# Designing an antibody Fv against GpW

A lysine projects from a helix of GpW, with alanines and glutamates nearby and hydrophobic residues from another helix alongside. This mix of charge and nonpolar surface is the site that our binder, an antibody Fv, has to complement. All structures and binding outcomes here are in silico predictions, judged from modelled interfaces without any measurement.

Target: MAYTLEQYEALKAAIAEGALSVRFADRQVTYRSIDEMIRILRLMESDLGLNANSNGGRRFASFSKGF

Starting Fv: VH: QVQLQESGPGLVKPSETLSLTCTVSGGSSFRRGDLLTWIRQSPGKGLEWIGHISVKGTTKYNPSLKSRLTISIDTSKTQFSLKLSSVTAADTAIYYCVRGHYTFFRDIWGQGTMVTVSS VL: DIQMTQSPSSLSASVGDRVTITCQASQDIYFFLNWYQQKPGKAPKLLIYDADRLQTGVPSRFSGSGSGTDFTFTISSLQPEDIATYFCQHYIQKPTAFGGGTKVEIK

A model of the two together, with the target as the first chain:
């Protein structure tokens, strides 16, 4: 299953608020724990290429600074 | 360049209401995901998060200040404000407004304004 | 609420020295930790976010590491312009909180 940057941002924001429920575009997901949400967030980072690496800076697929 | 500037009285008497406005300039309107934030800094407590307001008007307050605190937003003027009632000397601090974001760390800080609570 | 304990409260070092500052959280904050630099009379400036990610435009001599409750901030080779107070901050829940700060001076 591919993840979107919007889903990543929503999950990270929910973790930062201490919430276990996340509203995505047309559905709401409730997680069992913050630990579960962190594991999923790490999977999203891997899928989206947001991991730190030796190349330096983070790249977002299809995005530009002006968007 | 986007800039934030705090404004308001630098001296407030005990028991009165501290009122500050943050004006955002540089041609950038508020965007979804912005967390419009107040932070203060004092010798006694260091840096302390006061609270924030989202662009839609949803607020979150530090529990230690919640009973005395109101944060509001005016999106048409690109401004947000702080009111802290019943102030004491413990509220003496440098007050910063900050334009933060949920997930992108592109925080923009105002220069800070000193507020002294004294008779 | 989550408390951040930062140490040391101050330090002096020579230009070129490696400087290490630590923060300890009262509970697991995973990687939700930032490092700020504050020069006298100025607002804090974000240097490191999410424990180990360098903010755009920040020199590579600054770095962070750690996860969970124990975090480290390092200046690999102290420069004169690094005289400042450094703060950690967690942001995993509200209220967010800052460490007490570490004042860094040049000998």
């Amino acid at each position: 299953m591919a993840y979107t940057l919007e889903q990543y941002e929503a999950l990270k924001a929910a973790i930062a608020e201490g919430a276990l429920s996340v509203r995505f575009a047309d559905r709401q997901v409730t997680y069992r724990s913050i630990d579960e949400m962190i594991r999923i967030l790490r999977l999203m980072e891997s899928d989206l290429g947001l991991n730190a690496n030796s190349n330096g800076g983070r790249r977002f697929a299809s995005f530009s600074k002006g968007f | 360049q986007v800039q934030l500037q705090e404004s308001g009285p630098g001296l407030v008497k005990p028991s009165e209401t501290l009122s500050l406005t943050c004006t955002v300039s540089g041609g950038s309107s508020f965007r979804r995901g912005d967390l419009l934030t107040w932070i203060r800094q004092s010798p006694g407590k260091g840096l302390e998060w006061i609270g924030h307001i989202s662009v839609k008007g949803t607020t979150k307050y530090n529990p230690s200040l919640k009973s005395r605190l109101t944060i509001s937003i005016d999106t048409s003027k690109t401004q947000f404000s702080l009111k802290l009632s019943s102030v004491t000397a413990a509220d003496t601090a440098i007050y910063y407004c900050v334009r933060g974001h949920y997930t992108f760390f592109r925080d923009i800080w105002g220069q800070g304004t000193m507020v002294t609570v004294s008779s | 609420d989550i408390q951040m304990t930062q140490s040391p409260s101050s330090l002096s070092a020579s230009v070129g020295d490696r400087v290490t500052i630590t923060c300890q959280a009262s509970q697991d904050i995973y990687f939700f930790l930032n490092w700020y630099q504050q020069k006298p009379g100025k607002a804090p400036k974000l240097l490191i976010y999410d424990a180990d990610r360098l903010q755009t435009g920040v020199p590579s001599r600054f770095s962070g590491s750690g996860s969970g409750t124990d975090f480290t901030f390092t200046i690999s080779s102290l420069q004169p312009e690094d005289i400042a107070t450094y703060f950690c901050q967690h942001y995993i829940q509200k209220p967010t909180a800052f460490g007490g700060g570490t004042k860094v001076e040049i000998k």

Heavy and light chain residues carry the prefixes H: and L: and are numbered sequentially along each chain, not by an antibody scheme. Residues without a prefix belong to GpW.

Initially, that lysine, Lys12, forms a salt bridge with L:Asp50 and packs against L:Phe32 and H:Thr103. CDR-L1 covers Ile34, Ile38 and Leu41, while CDR-L3 meets Ile15 and Ala16. Each design mutates the incumbent, the best design so far, and is compared with it.

## 1. H:p.Thr103Ala and L:p.Arg53Leu

This pair is expected to reduce affinity. In the starting Fv, H:Thr103 of CDR-H3 packs on Glu9 and Lys12, while L:Arg53 of CDR-L2 makes a salt bridge with Glu45 and a hydrogen bond to the Leu50 backbone. Leucine can make neither bond, a plausible cost. However, the variant cannot be placed reliably, and the two mutations' effects cannot be separated. The starting Fv remains the incumbent.

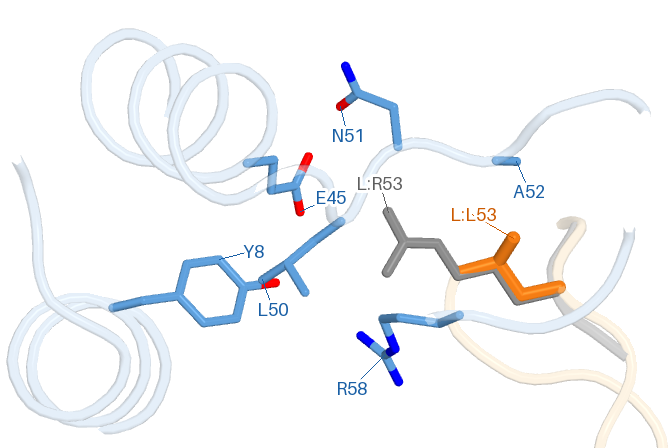
L:p.Arg53Leu overlaid on the incumbent's pose near Glu45 and Leu50, with the old side chain gray, the new one orange and target residues blue. Dashes in these pictures mark polar contacts in a single prediction; the text follows the consensus of the predictions, so the two can differ.

## 2. H:p.Phe105Leu and L:p.Asp50Asn

The combination is predicted to be severely damaging and is discarded. H:Phe105 of CDR-H3 only grazes Lys12, whereas L:Asp50 of CDR-L2 pairs with its charge. Asparagine keeps aspartate's shape but is neutral, making the salt bridge the likelier loss, although no dependable pose emerges to check this.

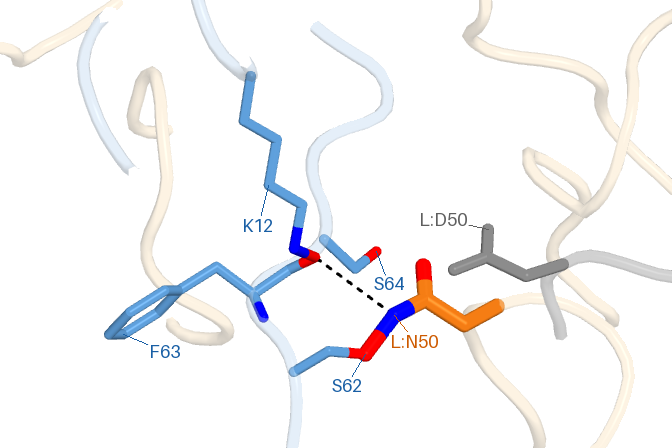
L:p.Asp50Asn with Lys12 and Phe63.

## 3. H:p.His101Ser and H:p.Tyr102Lys

These CDR-H3 mutations are expected to enhance affinity, and both enter the incumbent. Neither H:His101 nor its serine replacement makes steady contact. H:Tyr102 packs on Ala13, and the lysine extends that packing to Glu17. A flexible, positive side chain may suit this acidic neighbour, though no salt bridge appears. The pose also shifts and H:Thr103 leaves Glu9, so the gain belongs to the pair.

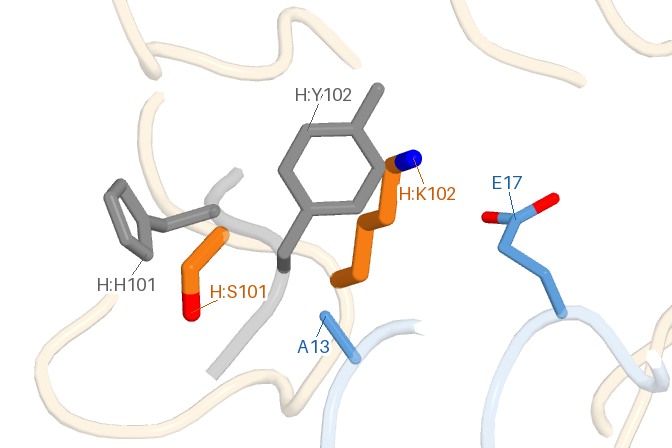
H:p.His101Ser and H:p.Tyr102Lys with Ala13 and Glu17.

## 4. H:p.Lys102Phe and L:p.Tyr30Leu

Here the prediction is reduced affinity, so neither mutation is kept. H:Lys102 lies against Ala13 and Glu17, and L:Tyr30 of CDR-L1 packs on Ile38 while hydrogen bonding to Asp35. The replacements remove a charge and a hydroxyl, both potentially useful beside acidic residues. The new binding geometry is too uncertain to say which matters more.

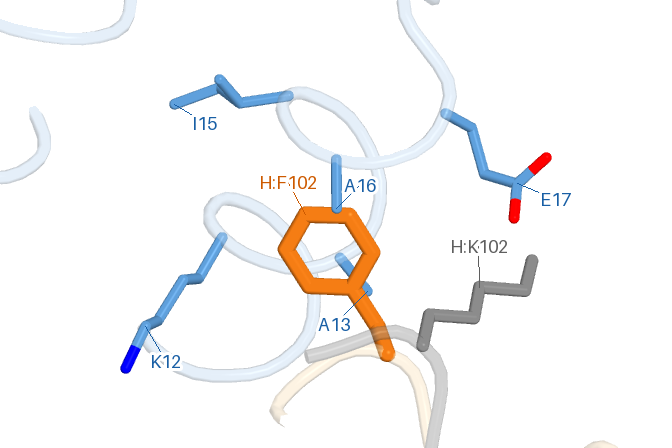
H:p.Lys102Phe overlaid on the incumbent's pose, with Ala13 and Glu17.

## 5. L:p.Phe32Glu and L:p.Arg53Trp

Affinity is expected to fall sharply, and the incumbent stands. L:Phe32 of CDR-L1 nestles among Lys12, Ile15, Ile38 and Leu41. A glutamate might seem attractive near lysine, but stripping water from a carboxylate among hydrophobic residues is costly. Meanwhile, L:Arg53 pairs with Glu45 and packs on Ala52, and tryptophan cannot reproduce its charge. Both explanations are inferences, since the variant finds no convincing pose.

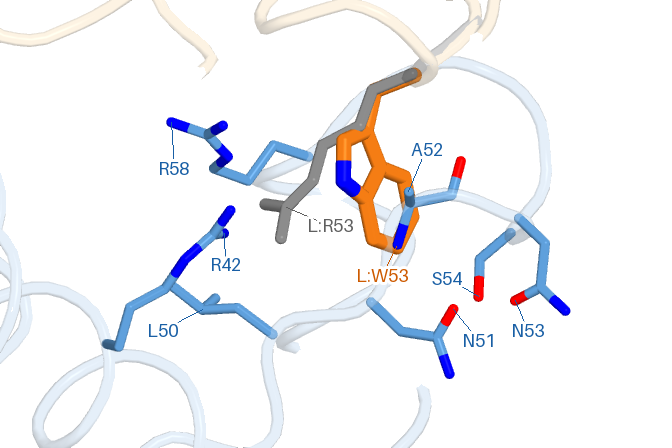
L:p.Arg53Trp overlaid on the incumbent's pose, with Arg42, Leu50 and Ala52.

## 6. L:p.Phe31Val and L:p.Lys94His

This design is predicted to be damaging and is dropped. L:Phe31 of CDR-L1 rests on Leu41 and Arg42, and L:Lys94 of CDR-L3 hydrogen bonds to the Ala16 backbone. Both replacements have less reach, so either contact could suffer. The model gives no trustworthy placement that would tell us.

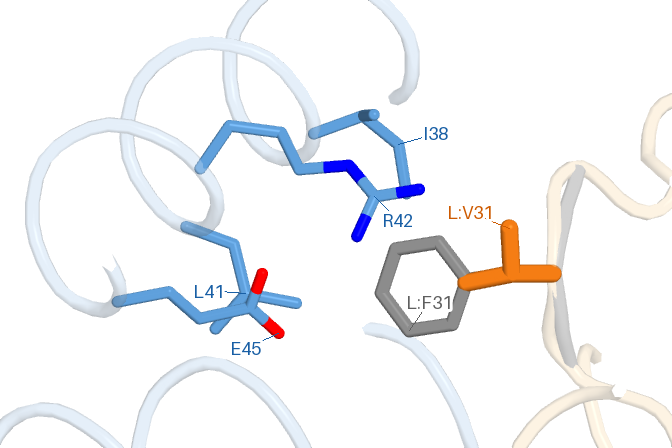
L:p.Phe31Val overlaid on the incumbent's pose, with Leu41 and Arg42.

## 7. L:p.Tyr30Thr and L:p.Tyr91Val

Replacing both tyrosines is expected to reduce affinity, and they stay in the incumbent. L:Tyr30 engages Asp35 and Ile38, while L:Tyr91 of CDR-L3 packs on Ala16. The variant adopts a different pose in which neither new residue holds a steady contact. Threonine retains a hydroxyl, but probably on too short a side chain to do the work of L:Tyr30.

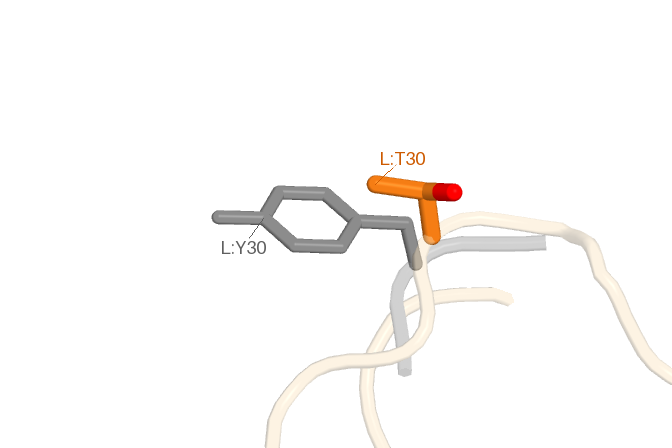
L:p.Tyr30Thr with the old binder overlaid on the new pose, where no target residue is close enough to draw.

## 8. L:p.Phe32Arg and L:p.Thr56Leu

A large reduction in affinity is predicted, and the pair is set aside. L:Thr56 of CDR-L2 has no steady contact, so suspicion falls on losing the L:Phe32 ring from between Lys12, Ile15, Ile38 and Leu41. Arginine would bring charge into that patch, beside an already positive lysine. No reliable pose results, but designs with either charge here now fare badly, suggesting a need for nonpolar packing.

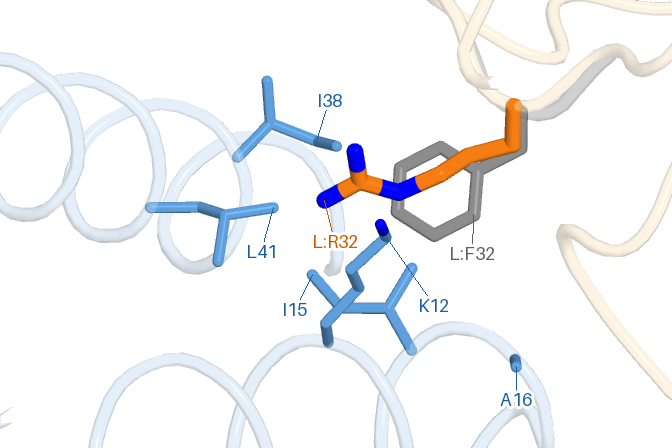
L:p.Phe32Arg overlaid on the incumbent's pose, with Lys12, Ile15, Ile38 and Leu41.

## 9. H:p.Gly33Tyr and L:p.Ile92Phe

The two aromatics are predicted to be advantageous and are carried forward. In CDR-L3, L:Ile92 packs only on Ile15, whereas phenylalanine spreads across Ile15, Ala16 and Gly18. Alanine and glycine leave the backbone accessible, which plausibly suits a flat ring. In CDR-H1, position H:33 goes from no steady contact to brushing Glu6. The pose shifts and L:Lys94 loses its bond to Ala16, so that bond appears dispensable.

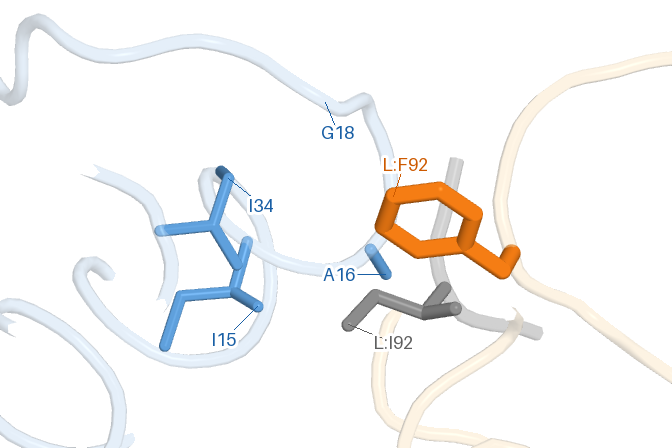
L:p.Ile92Phe with Ile15, Ala16 and Gly18.

## 10. L:p.Tyr30Arg and L:p.Asp50Glu

Together, these are expected to reduce affinity greatly, and both are rejected. L:Tyr30 now packs on Ile34 and Ile38, an awkward surface for arginine's charged tip. L:Asp50 bridges to both Lys12 and Arg58, and glutamate preserves the charge but adds a methylene that may misplace it. With the variant's pose unresolved, either mutation could be responsible.

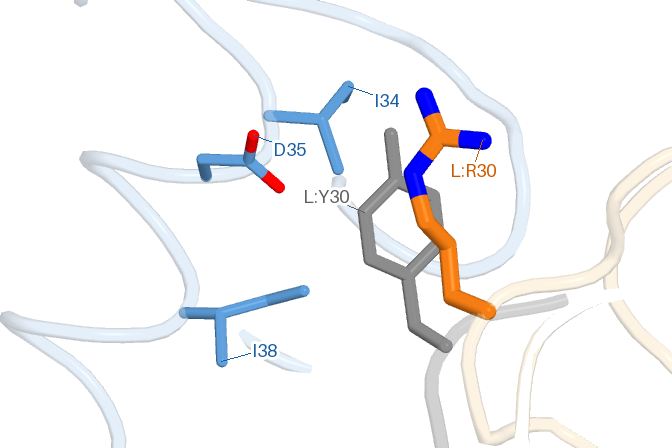
L:p.Tyr30Arg with Ile34, Asp35 and Ile38.

## 11. L:p.Arg53Glu

This single charge reversal is predicted to be damaging, so arginine stays. In the incumbent, L:Arg53 packs against Arg58 despite their like charges. Glutamate keeps that packing and adds a salt bridge and a backbone hydrogen bond with Arg59. The pose shifts, and L:Lys94 gains contact with Glu17. These apparently favorable contacts do not explain the result, a reminder that new bonds need not improve the whole interface.

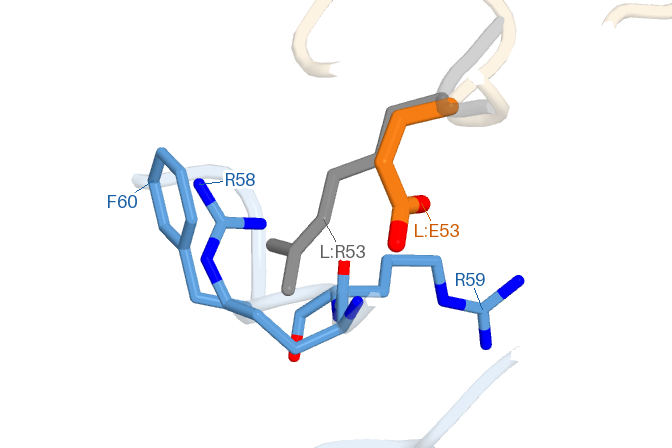
L:p.Arg53Glu with the old binder overlaid on the new pose, beside Arg58, Arg59 and Phe60.

## 12. H:p.Phe105Leu and L:p.Leu54Val

The pair is predicted to be tolerated, with essentially unchanged affinity, and the incumbent is retained. Neither H:105 nor L:54, in CDR-L2, makes steady contact before or after, although the pose shifts. Tolerance of H:p.Phe105Leu here points toward L:p.Asp50Asn as the problem in design 2, with the caveat that the background differs.

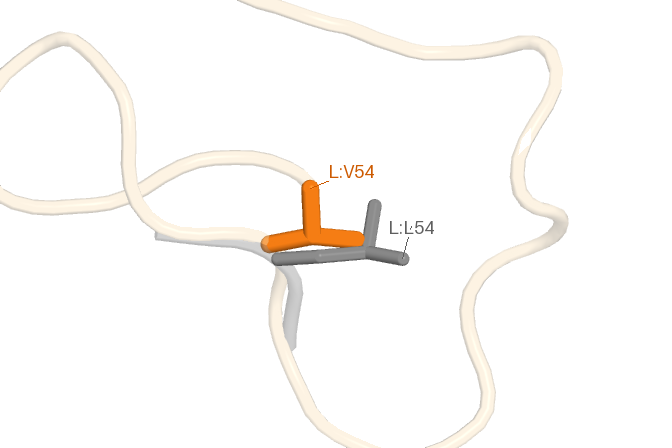
L:p.Leu54Val with the old binder overlaid on the new pose and no target residue near enough to show.

## 13. L:p.Tyr91Gly

Removing this side chain is expected to enhance affinity, giving a new incumbent. L:Tyr91 packs on Ala16, which glycine only skims. As the pose shifts, L:Gln93 gains packing on Glu17 and L:Phe92 leaves Ile15. Less bulk or a more flexible backbone may let CDR-L3 settle better. The result also suggests that losing this ring is not itself the trouble in design 7.

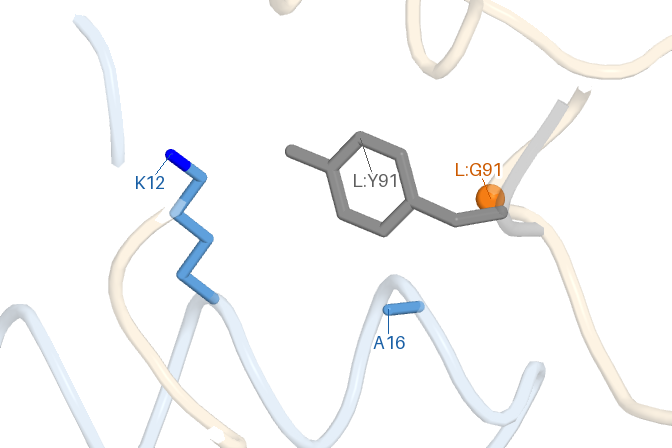
L:p.Tyr91Gly with Lys12 and Ala16.

## 14. H:p.Thr103Ala and L:p.Asp52Lys

The prediction for this pair is advantageous, and both mutations join the incumbent. H:Thr103 packs on Glu9 in the preceding incumbent, while alanine sits against Lys12 and Ala13. H:Tyr33 gains Ala10 and Ala13, and H:Phe105 gains Phe63, suggesting that a smaller side chain lets the heavy chain nestle closer. Position L:52 in CDR-L2 makes no steady contact either way, but its charge reversal could act at a distance. Alanine's presence here makes L:p.Arg53Leu the likelier culprit in design 1.

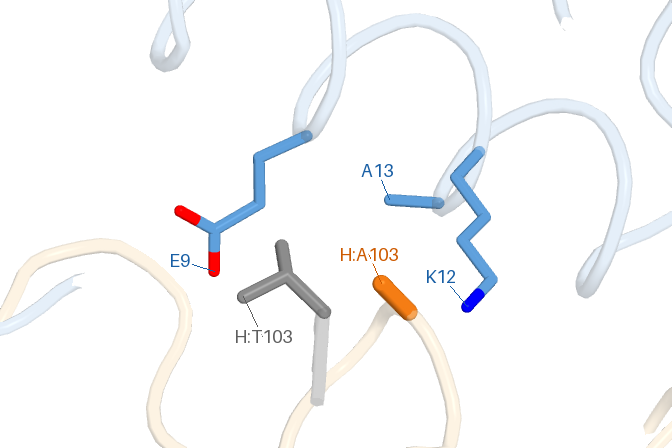
H:p.Thr103Ala with Glu9, Lys12 and Ala13.

## 15. H:p.Lys102Ile and L:p.Gly91Phe

These substitutions are expected to reduce affinity and are not adopted. H:Lys102 now only brushes Ala13 and Ala16, whereas isoleucine packs on both and makes a backbone hydrogen bond to Lys12. Phenylalanine at L:91 touches Ala16 as faintly as glycine does. In the shifted pose, H:Ala103 trades Lys12 and Ala13 for Tyr8 and Glu9, and H:Tyr33 trades Ala13 for Glu6. The added bulk may displace the heavy chain from a better fit.

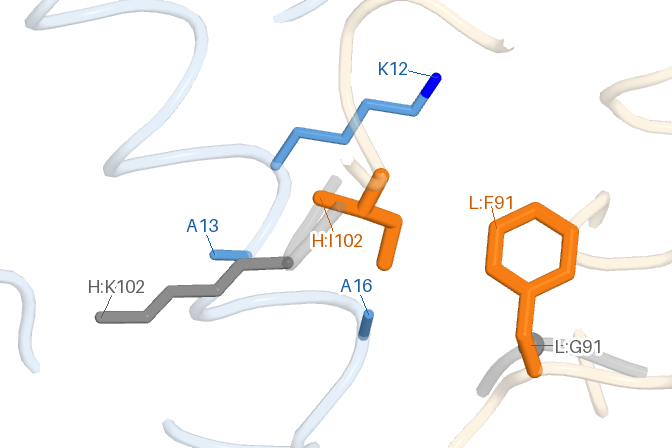
H:p.Lys102Ile and L:p.Gly91Phe with the old binder overlaid on the new pose, near Lys12, Ala13 and Ala16.

## 16. H:p.Tyr33His and L:p.Arg53Asn

This design is predicted to be highly damaging, leaving the incumbent in place. H:Tyr33 covers Glu9, Ala10 and Ala13, and L:Arg53 pairs with Glu45 despite lying near the positive Arg42. Neither shorter replacement makes steady contact. The pose shifts and H:Ala103 loses Lys12 and Ala13, so both chains seem to lose their hold.

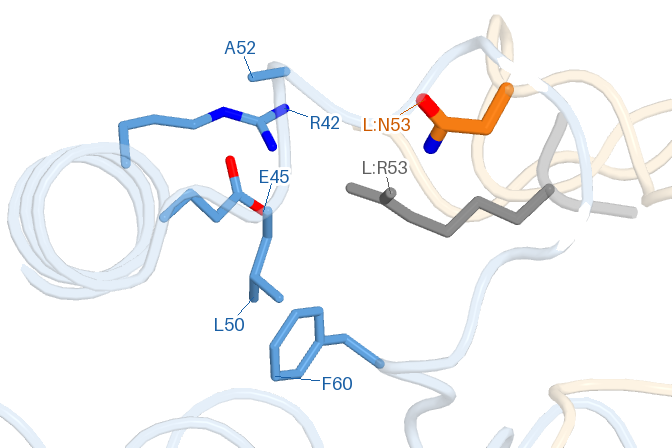
L:p.Arg53Asn with Arg42, Glu45 and Leu50.

## The resulting Fv

Design 14 is the best overall, with a confidently modelled interface and predicted affinity well above the start. It carries H:p.Gly33Tyr, H:p.His101Ser, H:p.Tyr102Lys, H:p.Thr103Ala, L:p.Asp52Lys, L:p.Tyr91Gly and L:p.Ile92Phe.

Final Fv: VH: QVQLQESGPGLVKPSETLSLTCTVSGGSSFRRYDLLTWIRQSPGKGLEWIGHISVKGTTKYNPSLKSRLTISIDTSKTQFSLKLSSVTAADTAIYYCVRGSKAFFRDIWGQGTMVTVSS VL: DIQMTQSPSSLSASVGDRVTITCQASQDIYFFLNWYQQKPGKAPKLLIYDAKRLQTGVPSRFSGSGSGTDFTFTISSLQPEDIATYFCQHGFQKPTAFGGGTKVEIK

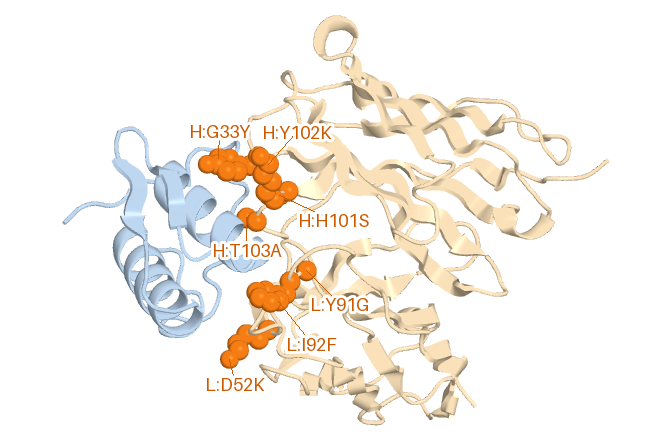
The final complex, with GpW pale blue, the Fv pale orange and side chains that differ from the start as orange spheres.

## What GpW wants from a binder

The predictions favor aromatic packing around a salt bridge between L:Asp50 and Lys12. L:Tyr30, L:Phe31 and L:Phe32 cover the hydrophobic patch of Ile15, Ile34, Ile38 and Leu41. L:Phe92 lies over Ala16 and Gly18, H:Tyr33 over Glu9, Ala10 and Ala13, and L:Tyr49 and H:Phe105 meet Phe60 and Phe63, respectively. Polar support comes from L:Arg53 with Glu45, H:Arg32 with Glu6, and L:Gln93 with the backbone of Ala16 and Glu17.

Close to the Lys12 helix, the modelled preference is for small residues, glycine at L:91 and alanine at H:103, with lysine rather than a hydrophobic residue at H:102. The predictions argue against charge at L:32, shrinking or charging L:Tyr30, shrinking L:Phe31 or H:Tyr33, and replacing L:Asp50 or L:Arg53. Only the mutations L:p.Tyr91Gly and L:p.Arg53Glu are tested alone, so the other preferences are inferred from paired changes and modelled contacts.